# Mutating a minibinder against a Rikenellaceae thioredoxin domain protein

The starting design is a 64-residue minibinder aimed at a thioredoxin domain-containing protein from Rikenellaceae.

Target: MAILAIPLHAQRLVIGERVPDLNITQWLNGAPVSDGKAVMVEFYHSSNPKGAERLAQLDELAKSYGDRLAVIVVTREKDDAVISSLLGGNPSYRVGYDGDGSVFSAFSARYVPYSVIYDKRGRILWVGNPSSLSAADVADIIH

Starting binder: LLFFFFLSDDRRFPETFEEARELVERFRREGFKVEAELVVKADGERYAPLNIDGESFVLFFPPP

In silico complex, binder last:
């Protein structure tokens, strides 16, 4: 009997396809208001030395495009220092806790910095390392 | 630029620390300046902060 060999496709999200369910029940600074908006989900890990710079950029995006874009940061870390870094500036992005890692897994977050942008209907518009995305790039993507 | 090494079909994401070490050695042989750390947390989380020619990122590994 042959062992079923299922090819390992890259477990990447595909632009134009439906985004996985964002199954977050614990929001650290309040749930996002995403109805009718595009959504940017960015995955965070405190060991990224440029994490603080990235969070500042996400806060600016959330402030600048909040009428058209919900900005969500996902963390698996619950250390007080990490939570303080995520929330200490009273940011306009919302932080979701993914303690069991199921959202990281569902979104194929195999590395950080890593972001997924999807439209109000849940269709993926962009996925990848956001380090090269400007605010203008994000604005273009969500139109 | 460096994402092409992780995302190509020839160079799938490393799933073990040994695979990650082999990837780092390959980058170094290609002339890249690589800093890498392999971390196992007490709760079992496994990850690797990397810097490749000034670009920083963190890889995550599935449980063993």
């Amino acid at each position: 009997m042959a062992i079923l060999a299922i090819p390992l496709h890259a477990q990447r999200l595909v632009i134009g396809e439906r985004v996985p369910d964002l199954n977050i029940t614990q929001w650290l600074n309040g749930a996002p208001v995403s109805d009718g908006k595009a959504v940017m989900v960015e995955f965070y890990h405190s060991s990224n030395p440029k994490g603080a710079e990235r969070l500042a950029q996400l806060d600016e995006l959330a402030k600048s495009y909040g009428d058209r874009l919900a900005v969500i940061v996902v963390t698996r870390e619950k250390d007080d220092a990490v939570i303080s870094s995520l929330l200490g500036g009273n940011p306009s992005y919302r932080v979701g806790y993914d303690g069991d890692g199921s959202v990281f897994s569902a979104f194929s977050a195999r590395y950080v910095p890593y972001s997924v942008i999807y439209d109000k209907r849940g269709r993926i518009l962009w996925v990848g390392n956001p380090s090269s995305l400007s605010a203008a790039d994000v604005a273009d993507i969500i139109h | 630029l460096l994402f092409f090494f992780f995302l190509s079909d020839d160079r799938r994401f490393p799933e073990t620390f040994e695979e990650a070490r082999e990837l780092v050695e390959r980058f170094r042989r290609e002339g890249f300046k690589v800093e890498a750390e392999l971390v196992v947390k007490a709760d079992g989380e496994r990850y690797a902060p990397l810097n490749i020619d000034g670009e920083s990122f963190v890889l995550f590994f599935p449980p063993p």

The binder rests against a patch made mostly of target loops. On its third strand, V58 and F60 form backbone hydrogen bonds with target V112 and R110, while S56 lies against target P49. From the second strand, E45 and Y47 meet target H45, and a loop carrying F13 and P14 reaches target R110.

All structures and effects here come from computer predictions of the interface, not from measurements. Each variant is built on and compared with the best design so far, called the reference. Mutations always refer to the binder.

## 1. Y47H and L59E

Binder Y47, on the second strand, packs against target H45 and S47. L59, on the third, only grazes target R110 and Y111.

The variant is predicted to bind much worse. It has no reliable pose, so its contacts can't be read. A smaller ring at 47 or a new charge in the strand could each be responsible.

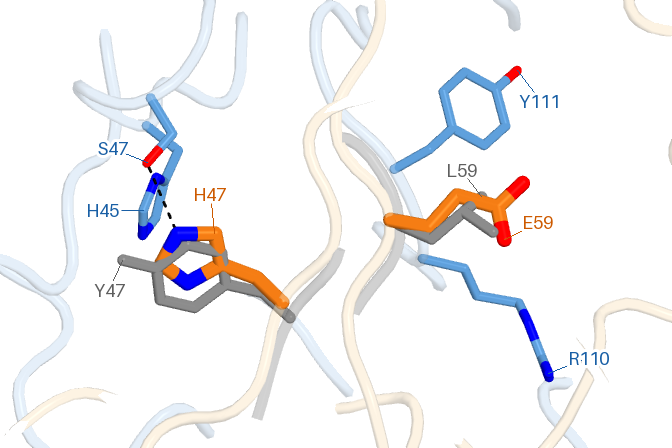
Y47H and L59E near target H45, S47, R110 and Y111, with old side chains in gray, new ones in orange and target residues in blue. Each close-up shows one of several predicted models, with close polar atoms joined by dashes; a bond that most other predictions lack is treated as absent in the text.

## 2. L7F, F13R and Y47M

In the binder's loops, L7 brushes target R12 and F13 rests on target R110 and Y111. Y47 is again replaced, this time by a flexible side chain.

Introducing these mutations is expected to lower binding, and no dependable pose emerges. Two interface rings disappear together, and arginine at 13 may also be repelled by target R110.

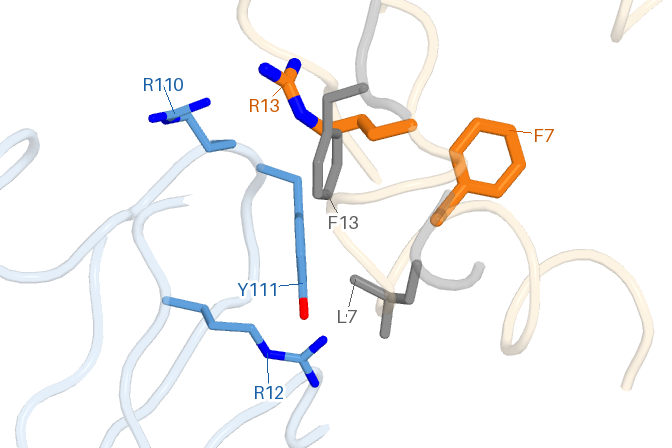
F13R and L7F beside target R12, R110 and Y111.

## 3. F3Y, Y47K and F60Y

Binder F3, in the first helix, lightly touches target N129, and Y47 covers target H45 and S47. F60 nestles among target H45, F104, R110, Y111 and V112.

I'd call this a heavy predicted loss, with the binder's placement left uncertain. The added hydroxyl at 60 might fit poorly in that enclosed spot, but losing Y47 could be enough by itself.

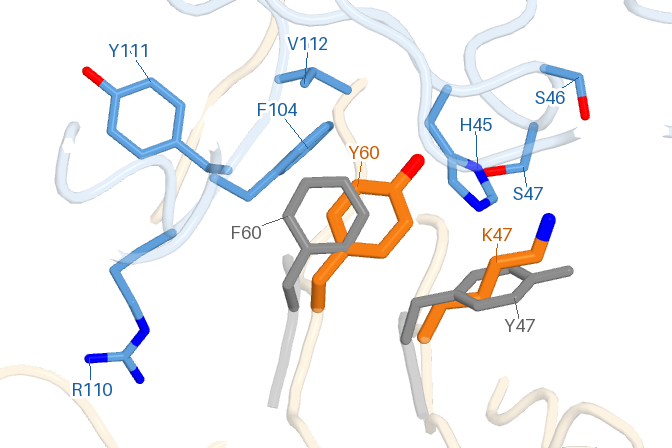
F60Y and Y47K, superimposed on the reference, with target H45, S47, F104, R110, Y111 and V112.

## 4. F13L and F60D

Both mutations remove a binder phenylalanine that packs on target R110 and Y111. F60 also reaches target H45, F104 and V112.

In the prediction, the pair appears to compromise binding. The pose shifts, and L13 keeps target R110 but loses Y111. D60 still holds target R110 and forms a salt bridge with R76, but gives up the ring's other contacts. A charge pair seems poor compensation for so much lost packing.

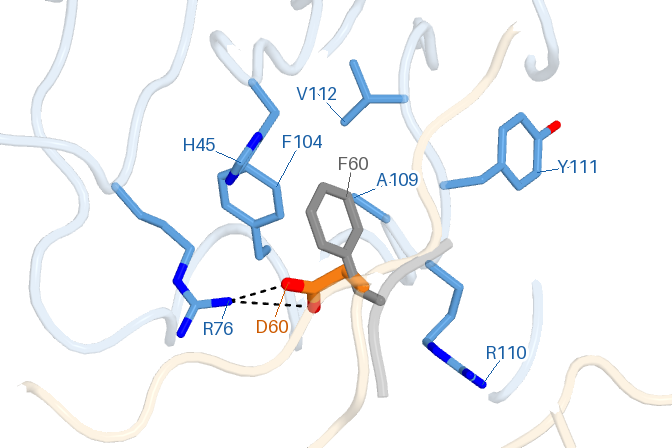
F60D with target H45, R76, F104, R110, Y111 and V112.

## 5. R11G, P49V and S56D

Binder R11 is a loop residue with no lasting target contact. Binder P49, on the second strand, skims target S47, and S56 sits against the target's own P49.

This variant is predicted to bind better. It becomes the reference, with all three mutations carried forward.

In a shifted pose, D56 keeps the packing on target P49 and adds a salt bridge to target K50. Binder Y47 gains a hydrogen bond to target S47, while G11 and V49 add no new contact. The salt bridge is an appealing explanation, though valine also suits a strand better than proline, and the effects can't be separated.

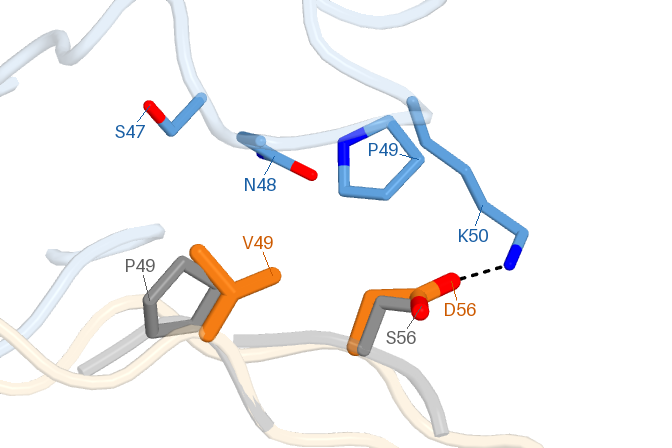
S56D and P49V alongside target S47, N48, P49 and K50.

## 6. E45N and L59Q

Binder E45 hydrogen-bonds to target H45. L59 has only glancing contact with target R110 and Y111.

Introducing both is expected to lower binding sharply, and the model finds no convincing pose. Asparagine may be too short to reach the histidine. This is also the second polar replacement for L59 to appear in a losing variant.

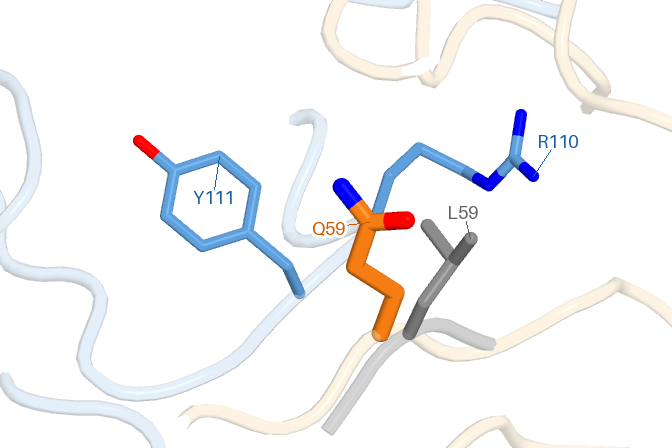
L59Q, superimposed on the reference, near target R110 and Y111.

## 7. F13D and V49Y

In the current reference, binder F13 packs on target A10, R110 and Y111. V49 just reaches target S47.

I'd call the pair a big loser for predicted binding. No trustworthy pose remains. Aspartate near an arginine sounds attractive, but it can't supply a ring's broad surface, and the bulky tyrosine at 49 may add trouble of its own.

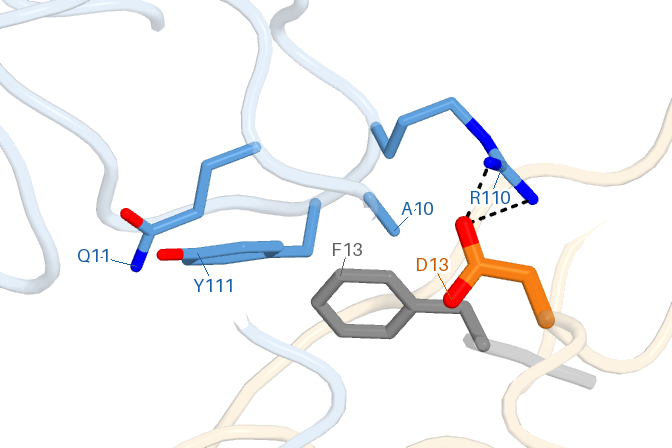
F13D with target A10, Q11, R110 and Y111.

## 8. L1Q and F3E

Two greasy residues at the binder's N-terminus become polar. Neither L1 nor F3 holds a steady target contact in the reference.

The modelled result is a large boost to binding. Both mutations are kept in the new reference.

E3 now packs on target Y111 and N129 and hydrogen-bonds to N129, while Q1 brushes target S132. Glutamate can probably offer this polar edge something phenylalanine couldn't: a hydrogen-bond acceptor on a flexible arm. Q1 may share the credit.

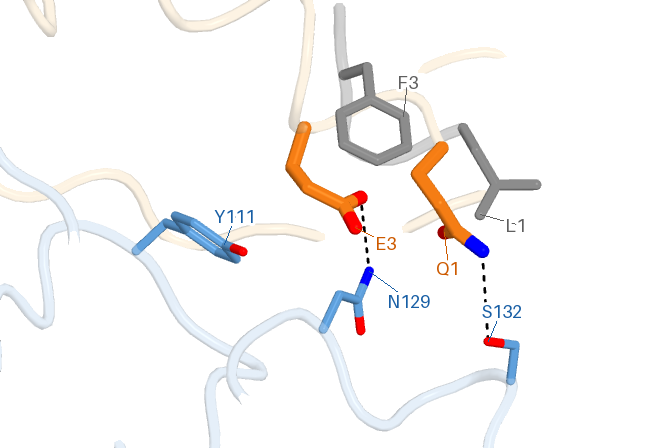
F3E and L1Q, with the two designs superimposed, near target Y111, N129 and S132.

## 9. F13A and E15M

These mutations flank binder P14. F13 lies on target R110 and Y111, and E15 is just within reach of R110.

The variant is predicted to bind far worse. Neither new residue keeps a steady contact. Binder P14 now packs on target R110, but P14 and F60 each lose a backbone hydrogen bond to it. The ring at 13 may help position that arginine, although removing the nearby negative charge could matter too.

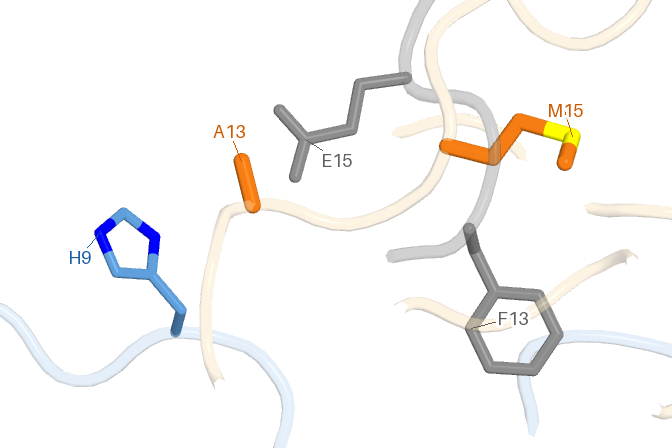
F13A and E15M, with the two designs superimposed and target H9 drawn.

## 10. F5L, E15D and A42P

Binder F5, in the first helix, and A42, in a loop, have no regular contact with the target. E15 grazes target R110.

Introducing all three is expected to leave binding about where it was, and the reference stays. D15 forms a salt bridge with target R110, while L5 and P42 remain out of contact. An exposed salt bridge may be worth little, since both partners are already comfortable in water.

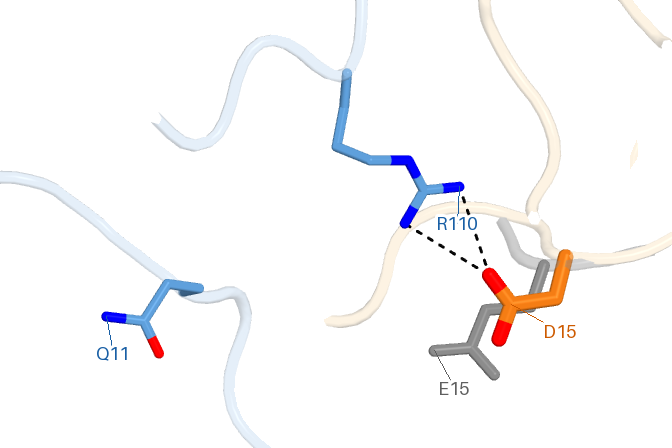
E15D near target Q11 and R110.

## 11. D9E and Y47D

Binder D9 sits in a loop without a stable target partner. Y47 packs on target H45 and S47 and hydrogen-bonds to S47.

I'd call this a major predicted setback. E9 finds no partner either, and D47 holds on to target S47 but loses H45. The pose shifts, bringing new contacts such as a salt bridge from binder K41 to target E77, but E3 leaves target N129 and F6 leaves target Y111.

Every variant lacking Y47 has fared worse, which suggests that the large ring matters and a hydrogen bond can't stand in for it.

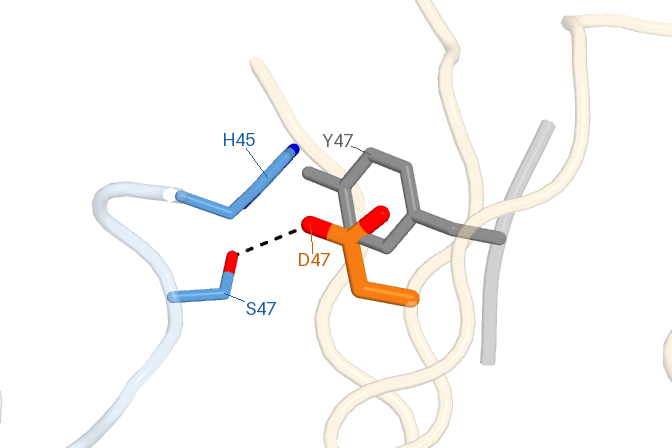
Y47D beside target H45 and S47.

## 12. R12T and D56G

Binder R12 packs against target H9. D56 rests on target P49 and pairs with target K50.

Computed binding appears badly compromised. T12 loses its hold on the target, and G56 only skims target N48, V112 and P113. The missing salt bridge is a plausible cause, but the lost packing at both positions may contribute.

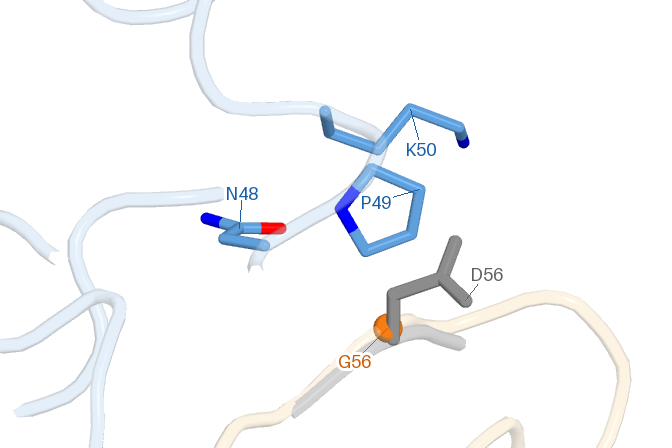
D56G with target N48, P49 and K50.

## 13. D10N and F61Q

Binder D10 has a backbone hydrogen bond with target H9. F61, on the third strand, makes marginal contact with target R110.

The variant is predicted to bind much worse, with no credible pose. These modest contacts don't explain so large a drop, though F61 might support the binder's own fold.

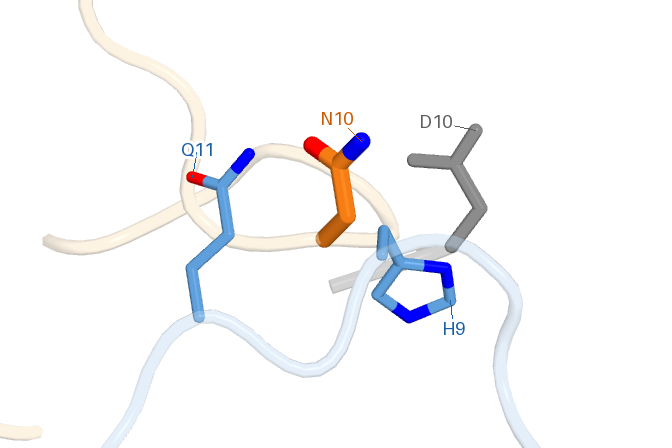
D10N, superimposed on the reference, near target H9 and Q11.

## 14. E3N and V49N

Binder E3 packs on target Y111 and N129 and hydrogen-bonds to N129. V49 sits at the fringe of target S47.

Introducing the two asparagines is expected to lower binding. N49 gains a hydrogen bond to target S47, but N3 has no steady contact, and binder G54 loses its backbone hydrogen bond to target K50. Being polar may not be enough at position 3, where glutamate's length or charge seems to count.

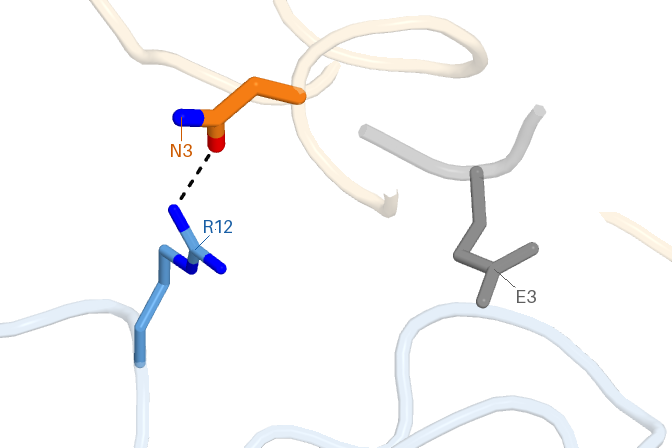
E3N, with the two designs superimposed and target R12 drawn.

## 15. G11L, E15L and D56S

Binder G11 lightly touches target H9, as E15 does target R110. D56, the partner of target P49 and K50, returns to its original serine.

I'd call this combination a large loss for predicted binding. Neither leucine makes steady contact, and S56 keeps target P49 but loses the salt bridge. Farther away, binder E3 and F13 come off target Y111, and E3 loses its hydrogen bond to target N129. This again points to value in an acid at 56, without isolating it.

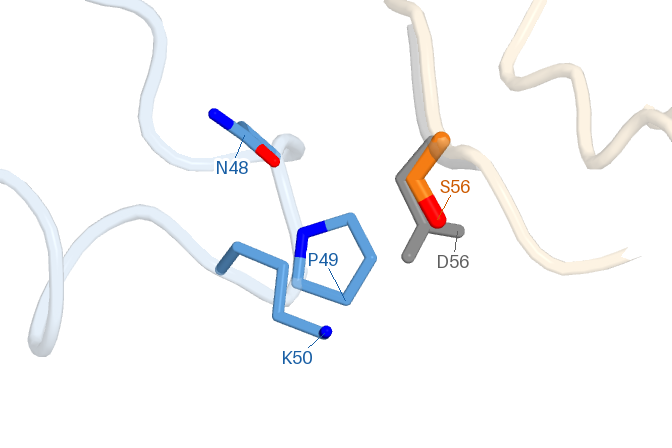
D56S next to target N48, P49 and K50.

## 16. D9P, E30Q and F32H

Binder D9 and F32 are in loops, and E30 is in the second helix. None touches the target consistently.

The set appears to compromise modelled binding. The new residues stay out of contact, yet binder E3 loses target N129 and G54 loses its hydrogen bond to target K50. A new salt bridge from binder E45 to target R76 doesn't make up the difference. The effect is presumably indirect, perhaps through proline reshaping the loop.

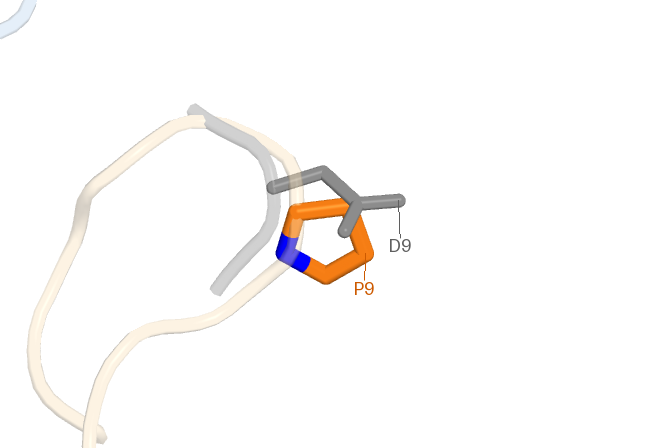
D9P, with no target residue close enough to be drawn.

## 17. F6T, R12H and L59F

Binder F6, in the first helix, packs on target Y111, and R12 packs on target H9. L59 brushes target R110 and Y111.

This variant is predicted to bind far worse. F59 now packs on target R110 and binder V58 reaches target H45, but T6 and H12 lose their contacts. Binder E3 and F13 also leave target Y111, and E3's hydrogen bond to target N129 breaks. The group of side chains around Y111 seems to come apart as a unit.

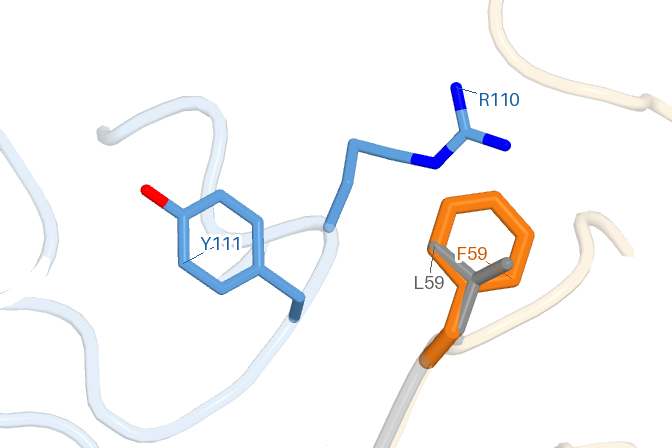
L59F against target R110 and Y111.

## 18. F13Y and L59M

Binder F13 packs on target R110 and Y111, which L59 only grazes.

Introducing these mutations is expected to leave binding essentially intact, so the reference is unchanged. Y13 and M59 make the same contacts as their predecessors, and binder V58 adds packing on target H45. Keeping a ring at 13 and a flexible, nonpolar side chain at 59 probably explains the tolerance.

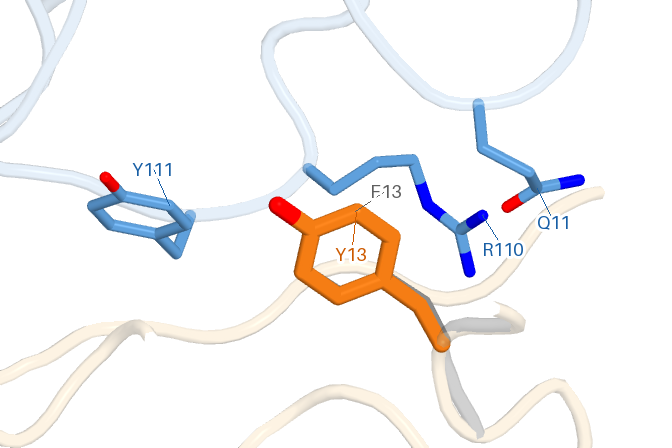
F13Y with target Q11, R110 and Y111.

## What this target wants

The best design is variant 8, which carries L1Q, F3E, R11G, P49V and S56D. It has a confidently modelled interface and is predicted to bind far better than the start.

Final binder: QLEFFFLSDDGRFPETFEEARELVERFRREGFKVEAELVVKADGERYAVLNIDGEDFVLFFPPP

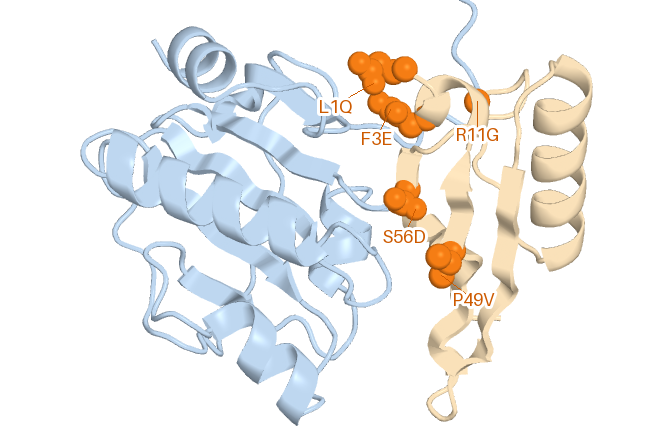
The final complex, with the target in pale blue, the binder in pale orange and side chains that differ from the start as orange spheres.

The predictions favor a binder strand whose backbone pairs with target V112 and R110, through V58 and F60, with aromatic side chains around it. Phenylalanine at 60 fills the space by target H45 and F104, and tyrosine at 47 covers target H45 and S47. F6 rests on target Y111, and either phenylalanine or tyrosine at 13 covers target R110 and Y111.

Around that center, they favor acids with specific partners: binder E3 with target N129, D56 with target K50, and E45 with target H45. The binder loop that holds target H9 through D10 and R12, and target R110 through P14, also looks worth preserving. Leucine or methionine suits position 59.

They disfavor trading interface rings for small or charged residues, even when a salt bridge results, as well as putting polar residues at 59 or removing the acids at 3 and 56. Because every variant changes several residues at once, these preferences are inferred from patterns across variants and remain to be tested singly.